The target was a bacterial ApaG domain.

Target sequence: MTRKTEGVFNLNVTIIAIILILSRKKKLDRDSTPGLSVEIVKLEQIPDERVAPGYSCGFAYTIKVENNSATAVKLESRKWMIKHSDGNIETVEGDGVVGQQPVLKPGDSYTYTSYCLLYGERCSMWGFYFGKDDDENPALWRIPRFDMACGE

Starting binder sequence: MKSIDELIENDLETDGPVISSVNPIPVETESGKIIDVYSFFAKSKGKIYLLIHSEEGKSVSFEIDKEEYKEVKEVLKKNGYLE

Predicted starting complex, target first:
């Protein structure tokens, strides 16, 4: 248990209890985000005629994932949180990223486009990719939050 | 689909990490800002991990044993962060 972790968690009793459990044995923490960057490189509202009935609008988002570390990583699954305008948070998770589980060697990038349909006027998305590093240790990477609002 | 609890309790292996969802835990920083902390359990190559990610960009993992997994899981459940 590191001092940095304790400083972030010091005002929540659940976090304190977890820290106490972990502190009973010497633990070696690991950085679980090897140098893989996640960037939303394009966000476009799709034409209204392509939007399925019952939805207010849709957006295409393009994400670039780049491995800036010295080791290979494999993207295996994802979890999305989608906050709709009514305040409801929908989660979507499963294996693969648009049906792929790419291995990214140092310097490799993986770019893909996917879609979100909004049943209200706006939503926010964020999430995580999950996978493993070259030694088969589990890893996760934050997908940064982005906001979408139906235009005209 | 096998749950991570099933894999850990029965010492089963899988081809890749299986990661369970934990509800975000709100934490007050030293500046008074409230951020979310995300926790995940993972199993890979016979080892069990607790992964922790704060909204401020730090992510760490800890290798844990089966007893620690059960204790952390129970703390999360009792406090409403795990189903």
């Amino acid at each position: 248990m590191t001092r940095k972790t304790e400083g972030v968690f010091n005002l929540n009793v659940t976090i304190i209890a977890i820290i106490l459990i972990l502190s009973r044995k010497k633990k070696l923490d690991r950085d679980s985000t090897p140098g893989l960057s996640v960037e939303i490189v394009k966000l476009e509202q799709i034409p209204d005629e392509r939007v399925a009935p019952g939805y207010s609008c849709g957006f295409a988002y393009t994400i670039k994932v780049e491995n800036n570390s010295a080791t290979a990583v494999k993207l295996e699954s994802r979890k999305w949180m989608i906050k709709h305008s009514d305040g409801n948070i929908e989660t979507v998770e499963g294996d693969g990223v648009v049906g792929q589980q790419p291995v990214l060697k140092p310097g490799d990038s993986y770019t893909y486009t996917s879609y979100c349909l909004l049943y209200g006027e706006r939503c926010s998305m964020w999430g995580f990719y999950f996978g493993k590093d070259d030694d088969e240790n589990p890893a996760l990477w934050r997908i940064p939050r982005f906001d979408m609002a139906c235009g005209e | 689909m096998k749950s991570i609890d099933e894999l850990i309790e029965n010492d089963l292996e899988t081809d890749g990490p299986v990661i369970s969802s934990v509800n975000p835990i709100p934490v007050e920083t030293e500046s008074g800002k409230i951020i979310d902390v995300y926790s995940f359990f993972a199993k890979s190559k016979g080892k069990i991990y607790l992964l922790i990610h704060s909204e401020e960009g730090k992510s760490v993992s800890f290798e844990i044993d089966k007893e620690e997994y059960k204790e952390v899981k129970e703390v999360l459940k009792k406090n409403g962060y795990l189903e």

All structures were computed, and the effect of each replacement was inferred from a model's assessment of the interface, never measured.

The first design put S39→Q into the starting minibinder, our initial template. S39, on the binder's third strand, had no steady contact with the target. The predicted effect was neutral. Glutamine only grazed the target's I18, apparently too little to matter, and the template kept serine.

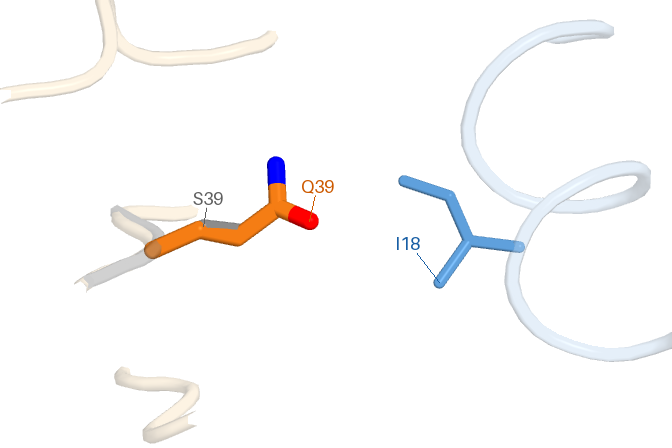
S39→Q beside target I18, with the old side chain in gray, the new one in orange and target residues in blue. Only one of the repeated predictions is pictured each time, with dashes for its possible hydrogen bonds; the description keeps to bonds found in a majority of the models.

Next came P17→I, in a binder loop where proline rested against the target's K132 and P138. This design was predicted to bind better. Isoleucine kept those neighbors, added target G131 and made a backbone hydrogen bond to target E76. Unlike proline, it has a backbone NH to donate, which may explain the gain along with its wider packing. It became the template.

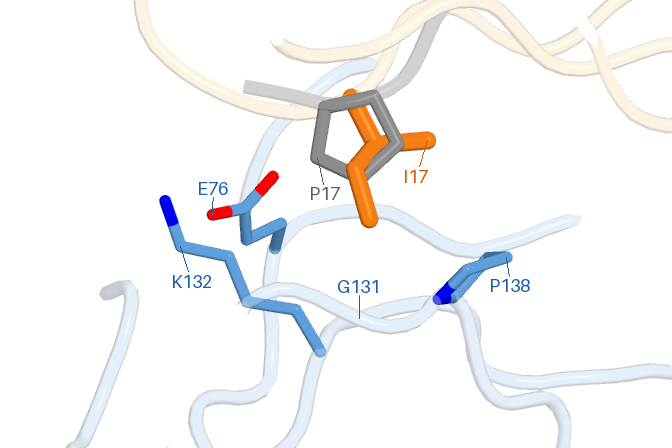
P17→I among target E76, G131, K132 and P138.

I17→E then changed that same residue, with its backbone bond to target E76 and its packing on G131, K132 and P138. The result was a large predicted loss. Glutamate formed a salt bridge with K132, but it also brought its negative charge close to E76, and the earlier bond and packing disappeared. One favorable charge pair probably could not pay for all that. Isoleucine stayed.

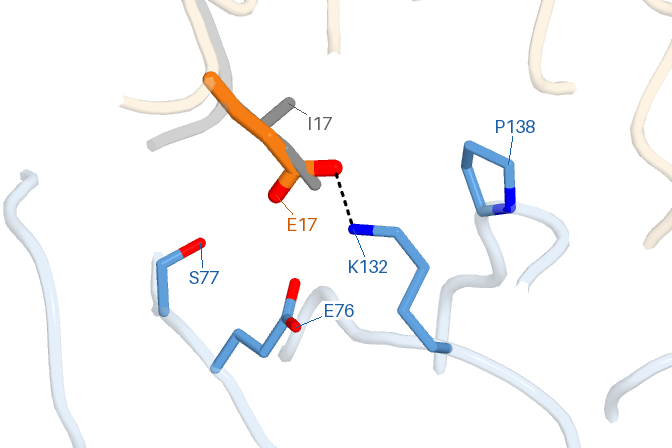
I17→E with target E76, S77, K132 and P138, the old binder laid onto the new pose.

F40→H/F62→M/L76→V altered three hydrophobic binder residues. F40, on the third strand, lay against the target's F128, F130 and L140; F62, on the fifth, touched target L22, K27 and D29; and L76, on the second helix, met target I18. The design ranked far worse, and the model could not place it reliably. Shrinking several nonpolar contacts may have been too much, but no single replacement could be blamed.

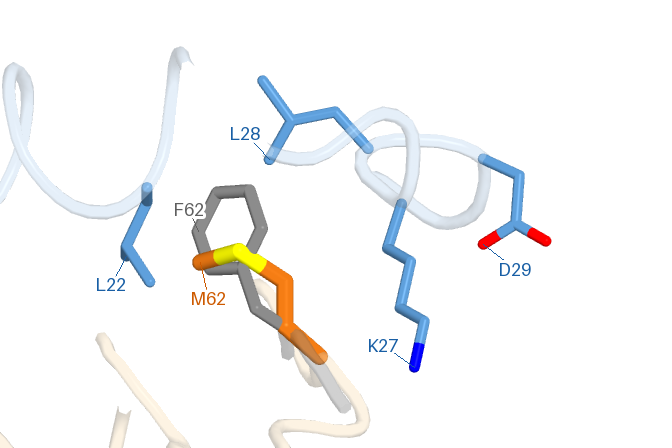
F62→M with target L22, K27, L28 and D29.

In S21→W/N79→F/Y81→L, the first-strand serine had been hydrogen bonded to the target's K79, while binder N79 and Y81 both leaned on target T14. The predicted effect was strongly negative. Tryptophan lay against target K79 and M81 without the hydrogen bond, phenylalanine still reached T14, and leucine scarcely did. Backbone bonds to target N12 and S32 also vanished. The bulkier residues may have shifted the binder, though their effects could not be separated.

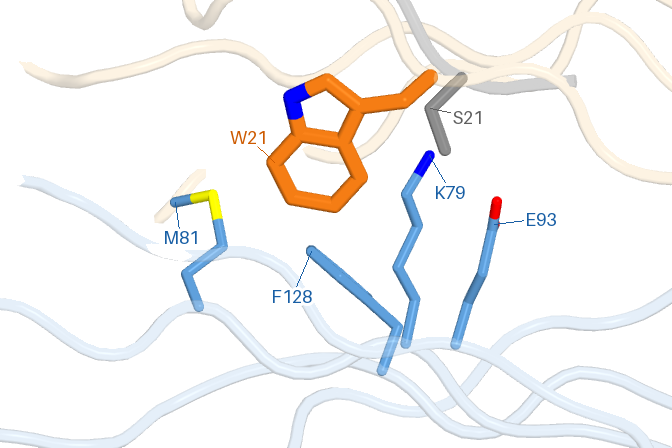
S21→W near target K79, M81, E93 and F128.

S21→E changed only that serine, the hydrogen-bonding partner of target K79. This design was predicted to bind much worse. Glutamate made the salt bridge one would expect with K79, yet binder I17, Y38 and S59 lost their hydrogen bonds to target E76, W126 and S32. Together with the tryptophan design, this suggested that the site suited a small polar residue better than a longer one, even of complementary charge.

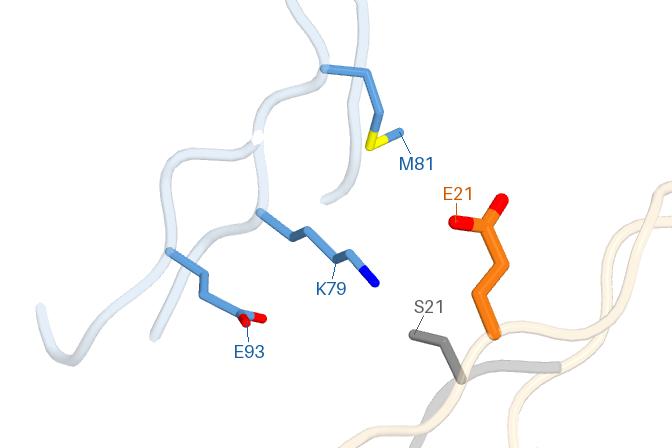
S21→E near target K79, M81 and E93.

With F40→L, we returned to the binder ring that sat on the target's F128, F130 and L140. A large predicted loss followed, and no dependable arrangement of the complex emerged. Leucine is hydrophobic too, so greasiness alone was evidently insufficient. The size and flat face of phenylalanine probably mattered against this aromatic patch.

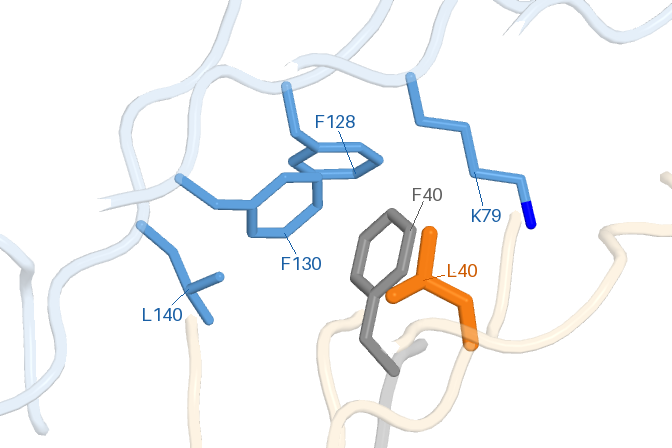
F40→L with target K79, F128, F130 and L140.

E68→V took a glutamate on the binder's second helix that touched target I21 and formed a salt bridge with target K27. It ranked worse. Valine contacted target K25 instead, and binder E63 lost its backbone bond to K27. This end of the target helix is rich in basic residues, and a long acidic side chain likely suited it better than a short nonpolar one.

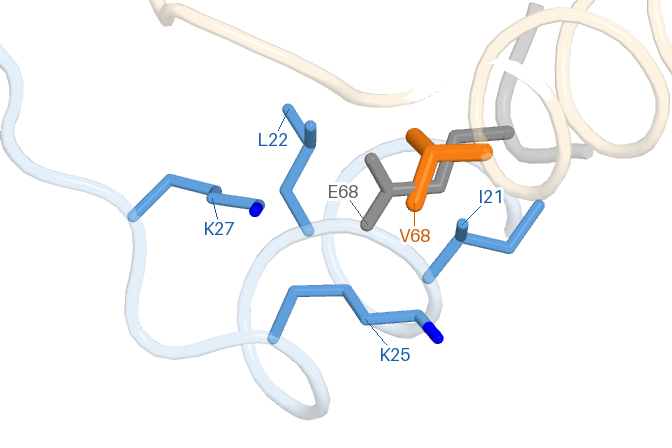
E68→V beside target I21, L22, K25 and K27.

I25→S concerned the binder's second strand, where isoleucine nestled against target N12 and I15. Predicted binding was far worse. Serine still reached I15 but not N12, and farther away, binder S59 and S61 lost their backbone pairing with target S32 and R30. The larger hydrophobic side chain may have helped hold the whole binder in register.

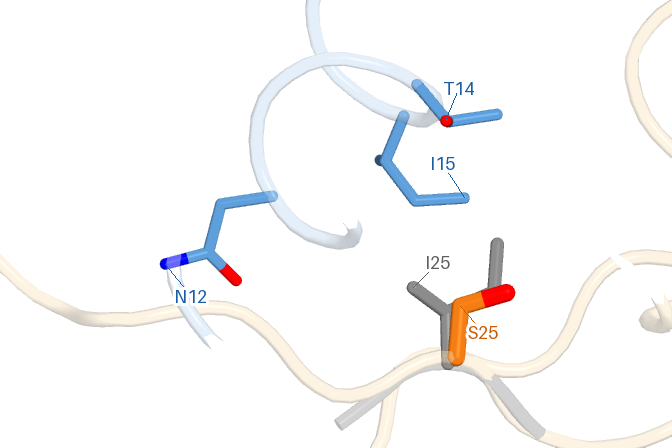
I25→S with target N12, T14 and I15.

The following design was E71→W, on the second helix, where glutamate touched target I21 and paired with target R24. It ranked about level with the template. Tryptophan spread over target I18, I21 and L22, but the salt bridge went, as did the backbone pairing of binder S59 with target S32. New hydrophobic contact seemed to offset the lost polar bonds, and glutamate was retained.

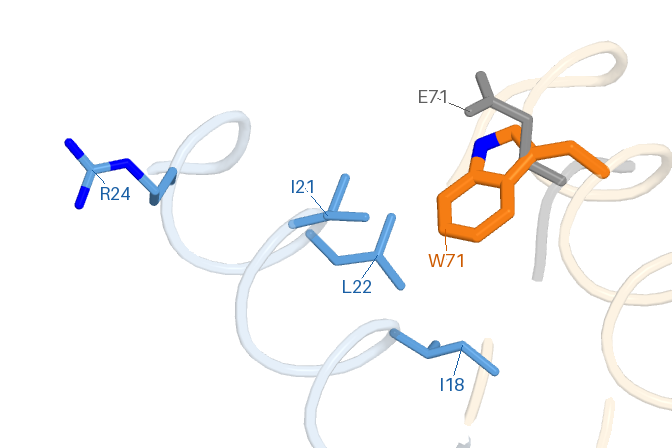
E71→W with target I18, I21, L22 and R24.

I19→L exchanged isomers on the binder's first strand, at a residue in contact with target F130. The predicted effect was negative. Leucine touched F130 as well, and nothing changed elsewhere, so the contacts did not explain the loss. One possibility was that isoleucine, branched near the backbone, suited a strand better.

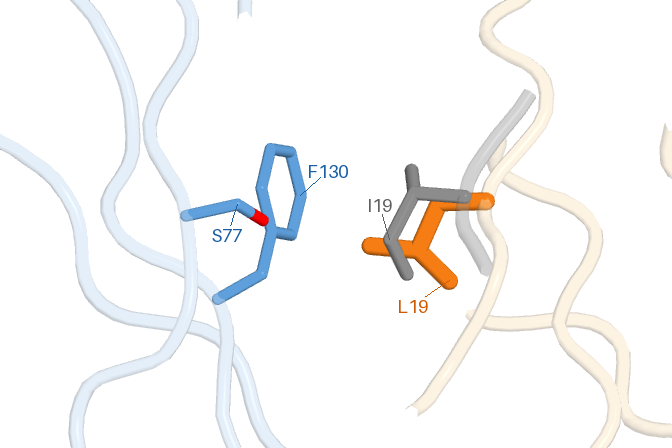
I19→L near target S77 and F130.

Then came E30→F/E68→V/N79→Y. Binder E30, in a loop, had touched target F9; E68 had met target I21 and K27; and N79 had rested on target T14. This combination was predicted to bind worse. Phenylalanine merely brushed target G7, valine again met K25, and tyrosine covered target V13 and T14. Binder E67 and E71 took over from D65 in pairing with K25. Since E68→V had ranked worse alone, it may have accounted for the loss, which the other replacements did not rescue.

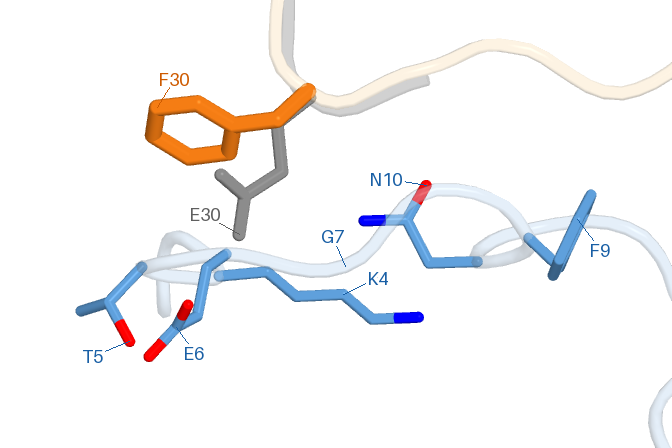
E30→F near target K4, T5, E6, G7, F9 and N10.

V60→I lay on the binder's fifth strand, where valine made a backbone hydrogen bond to target S32. There was essentially no predicted change. Isoleucine made the same bond, as was reasonable for a contact that did not use the side chain. The template kept valine.

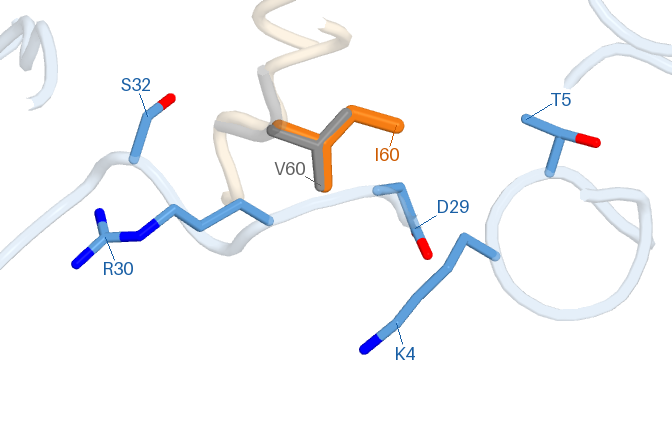
V60→I near target K4, T5, D29, R30 and S32.

On the same strand, F62→Y added a hydroxyl to the ring that touched target L22, K27 and D29. This brought a predicted gain. Tyrosine remained against L22 and D29, while binder H53 gave up target L140 and gained a hydrogen bond to target R142. The hydroxyl showed no bond of its own, so the cause was uncertain; a ring with a polar tip may have suited this boundary between nonpolar and charged residues. The design became the template.

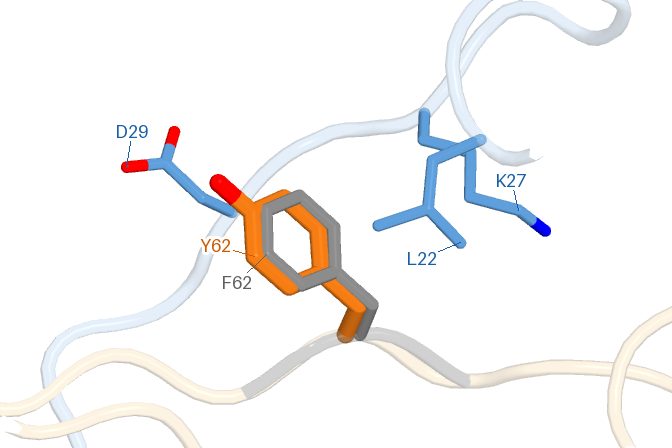
F62→Y with target L22, K27 and D29.

S39→Q was then tried on this template, the serine having had no lasting target contact. Here it ranked worse. Glutamine again just skimmed target I18, while binder D15 lost a backbone bond to target K132 and binder I17 stopped packing on target E76. The cost seemed indirect, and showed how one replacement could fare differently in different backgrounds.

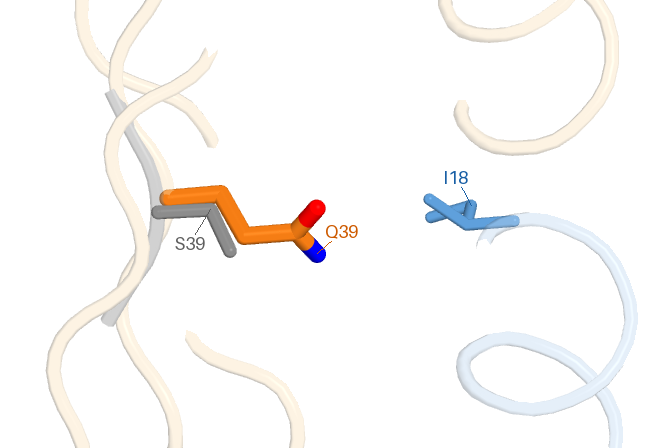
S39→Q beside target I18.

E9→D/S44→L/S61→Q spanned three parts of the binder. E9, on the first helix, had no steady target contact; S44, on the third strand, hydrogen bonded to the backbone of target E136; and S61, on the fifth, paired backbone to backbone with target R30. The predicted effect was positive. Aspartate stayed out of the interface, while leucine traded the serine's bond for packing on target K132, E136, N137 and P138. Glutamine kept the backbone pairing and also lay against target R30, S32 and P138. Fuller packing around P138 was a plausible reason, though no replacement was tested alone. All three entered the template.

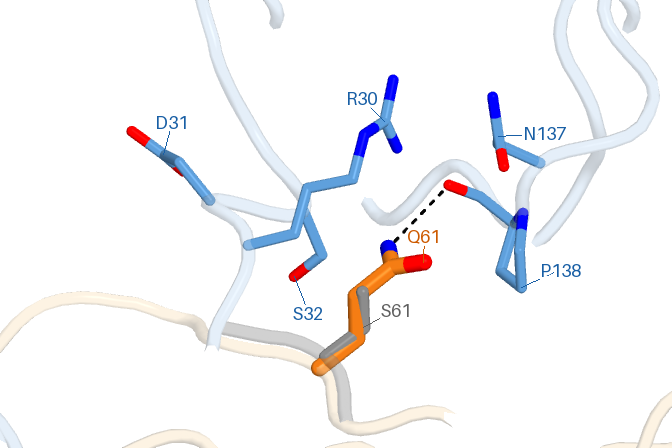
S61→Q with target R30, D31, S32, N137 and P138.

In F40→I/S54→R/S59→Q, binder F40 had covered target F128, F130 and L140, S54 on the fourth strand had no regular partner, and S59 had paired with the backbone of target S32 and touched T33. The design ranked much worse. Isoleucine reached only F130, arginine met target V8, and glutamine bonded to the backbone of L140 in place of S32. Binder S21 also let go of target K79. Losing the ring was a likely contributor, given F40→L, but the broken backbone pairing could have mattered too.

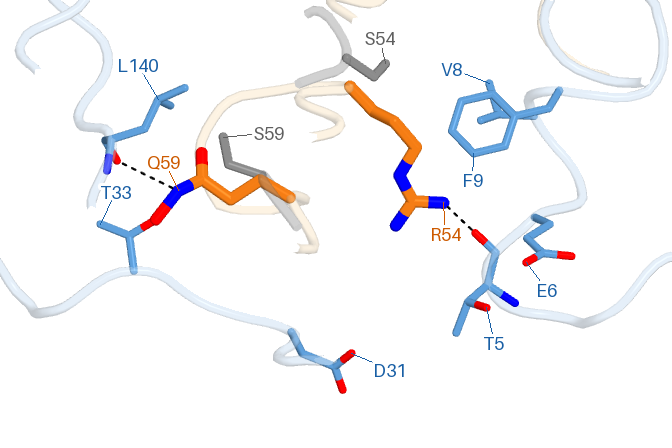
S59→Q and S54→R near target T5, E6, V8, F9, D31, T33 and L140.

F40→W/L44→F/Q61→A involved that same binder ring, the leucine lying along target K132 and E136 to P138, and the glutamine touching target R30, S32 and P138. The predicted loss was large, and the model found no convincing way to seat the binder. Two enlarged side chains may have crowded the surface while alanine gave up packing, but the individual effects remained unknown.

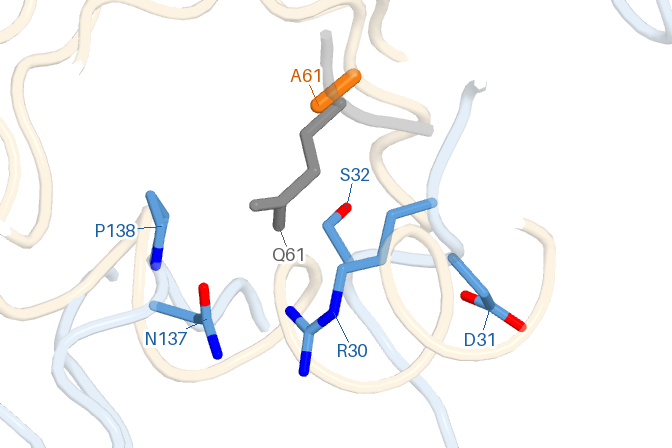
Q61→A with target R30, D31, S32, N137 and P138, the variant laid onto the earlier design's pose.

V72→W changed a residue on the binder's second helix that fitted against target I18 and I21. This design was predicted to bind far worse, and its position on the target was unresolved. Tryptophan had been tolerated next door at 71, but the space at 72 was probably too tight for it.

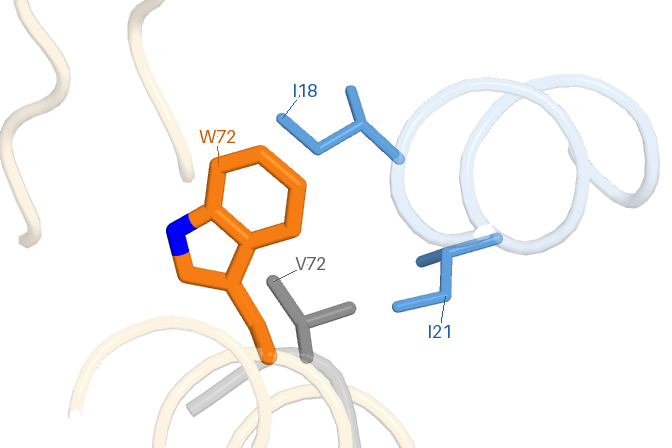
V72→W beside target I18 and I21.

The best design overall therefore carried E9→D/P17→I/S44→L/S61→Q/F62→Y. It ranked far better than the starting binder, and its interface was predicted with confidence.

Final binder sequence: MKSIDELIDNDLETDGIVISSVNPIPVETESGKIIDVYSFFAKLKGKIYLLIHSEEGKSVQYEIDKEEYKEVKEVLKKNGYLE

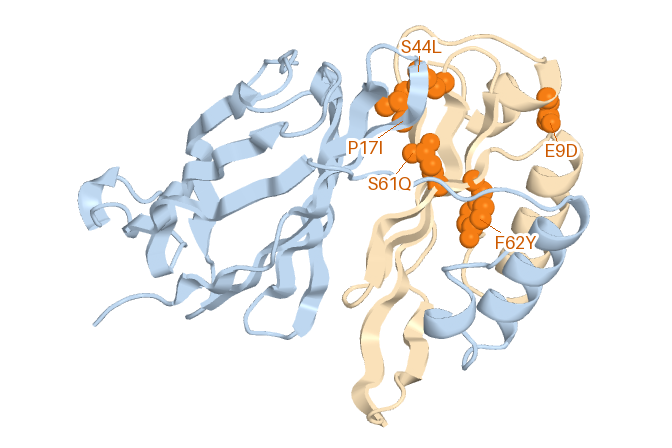
The whole final complex, with the target in pale blue, the binder in pale orange and the side chains that differ from the start as orange spheres.

So what did this target want? On its strands, the predictions favored phenylalanine at binder position 40, against target F128, F130 and L140, with isoleucine at 19 and a small serine at 21 to hydrogen bond with target K79. Around target P138, they favored isoleucine at binder 17, whose backbone could bond to target E76, and, as part of a joint change, leucine at 44 and glutamine at 61.

Along the target's helix, the predictions favored hydrophobic bulk at binder 25, a compact valine at 72 and tyrosine at 62, with glutamate at 68 to meet target K27. The better designs also preserved the backbone pairing of binder 59 and 61 with target S32 and R30, while positions 60 and 71 each tolerated a change.

The predictions argued against giving up phenylalanine at binder 40, shrinking 25, removing the charge at 68, or lengthening the side chains at 21 and 39. They also disfavored tryptophan at 72 and glutamate at 17 or 21, where a new salt bridge came at the expense of contacts the binder already had.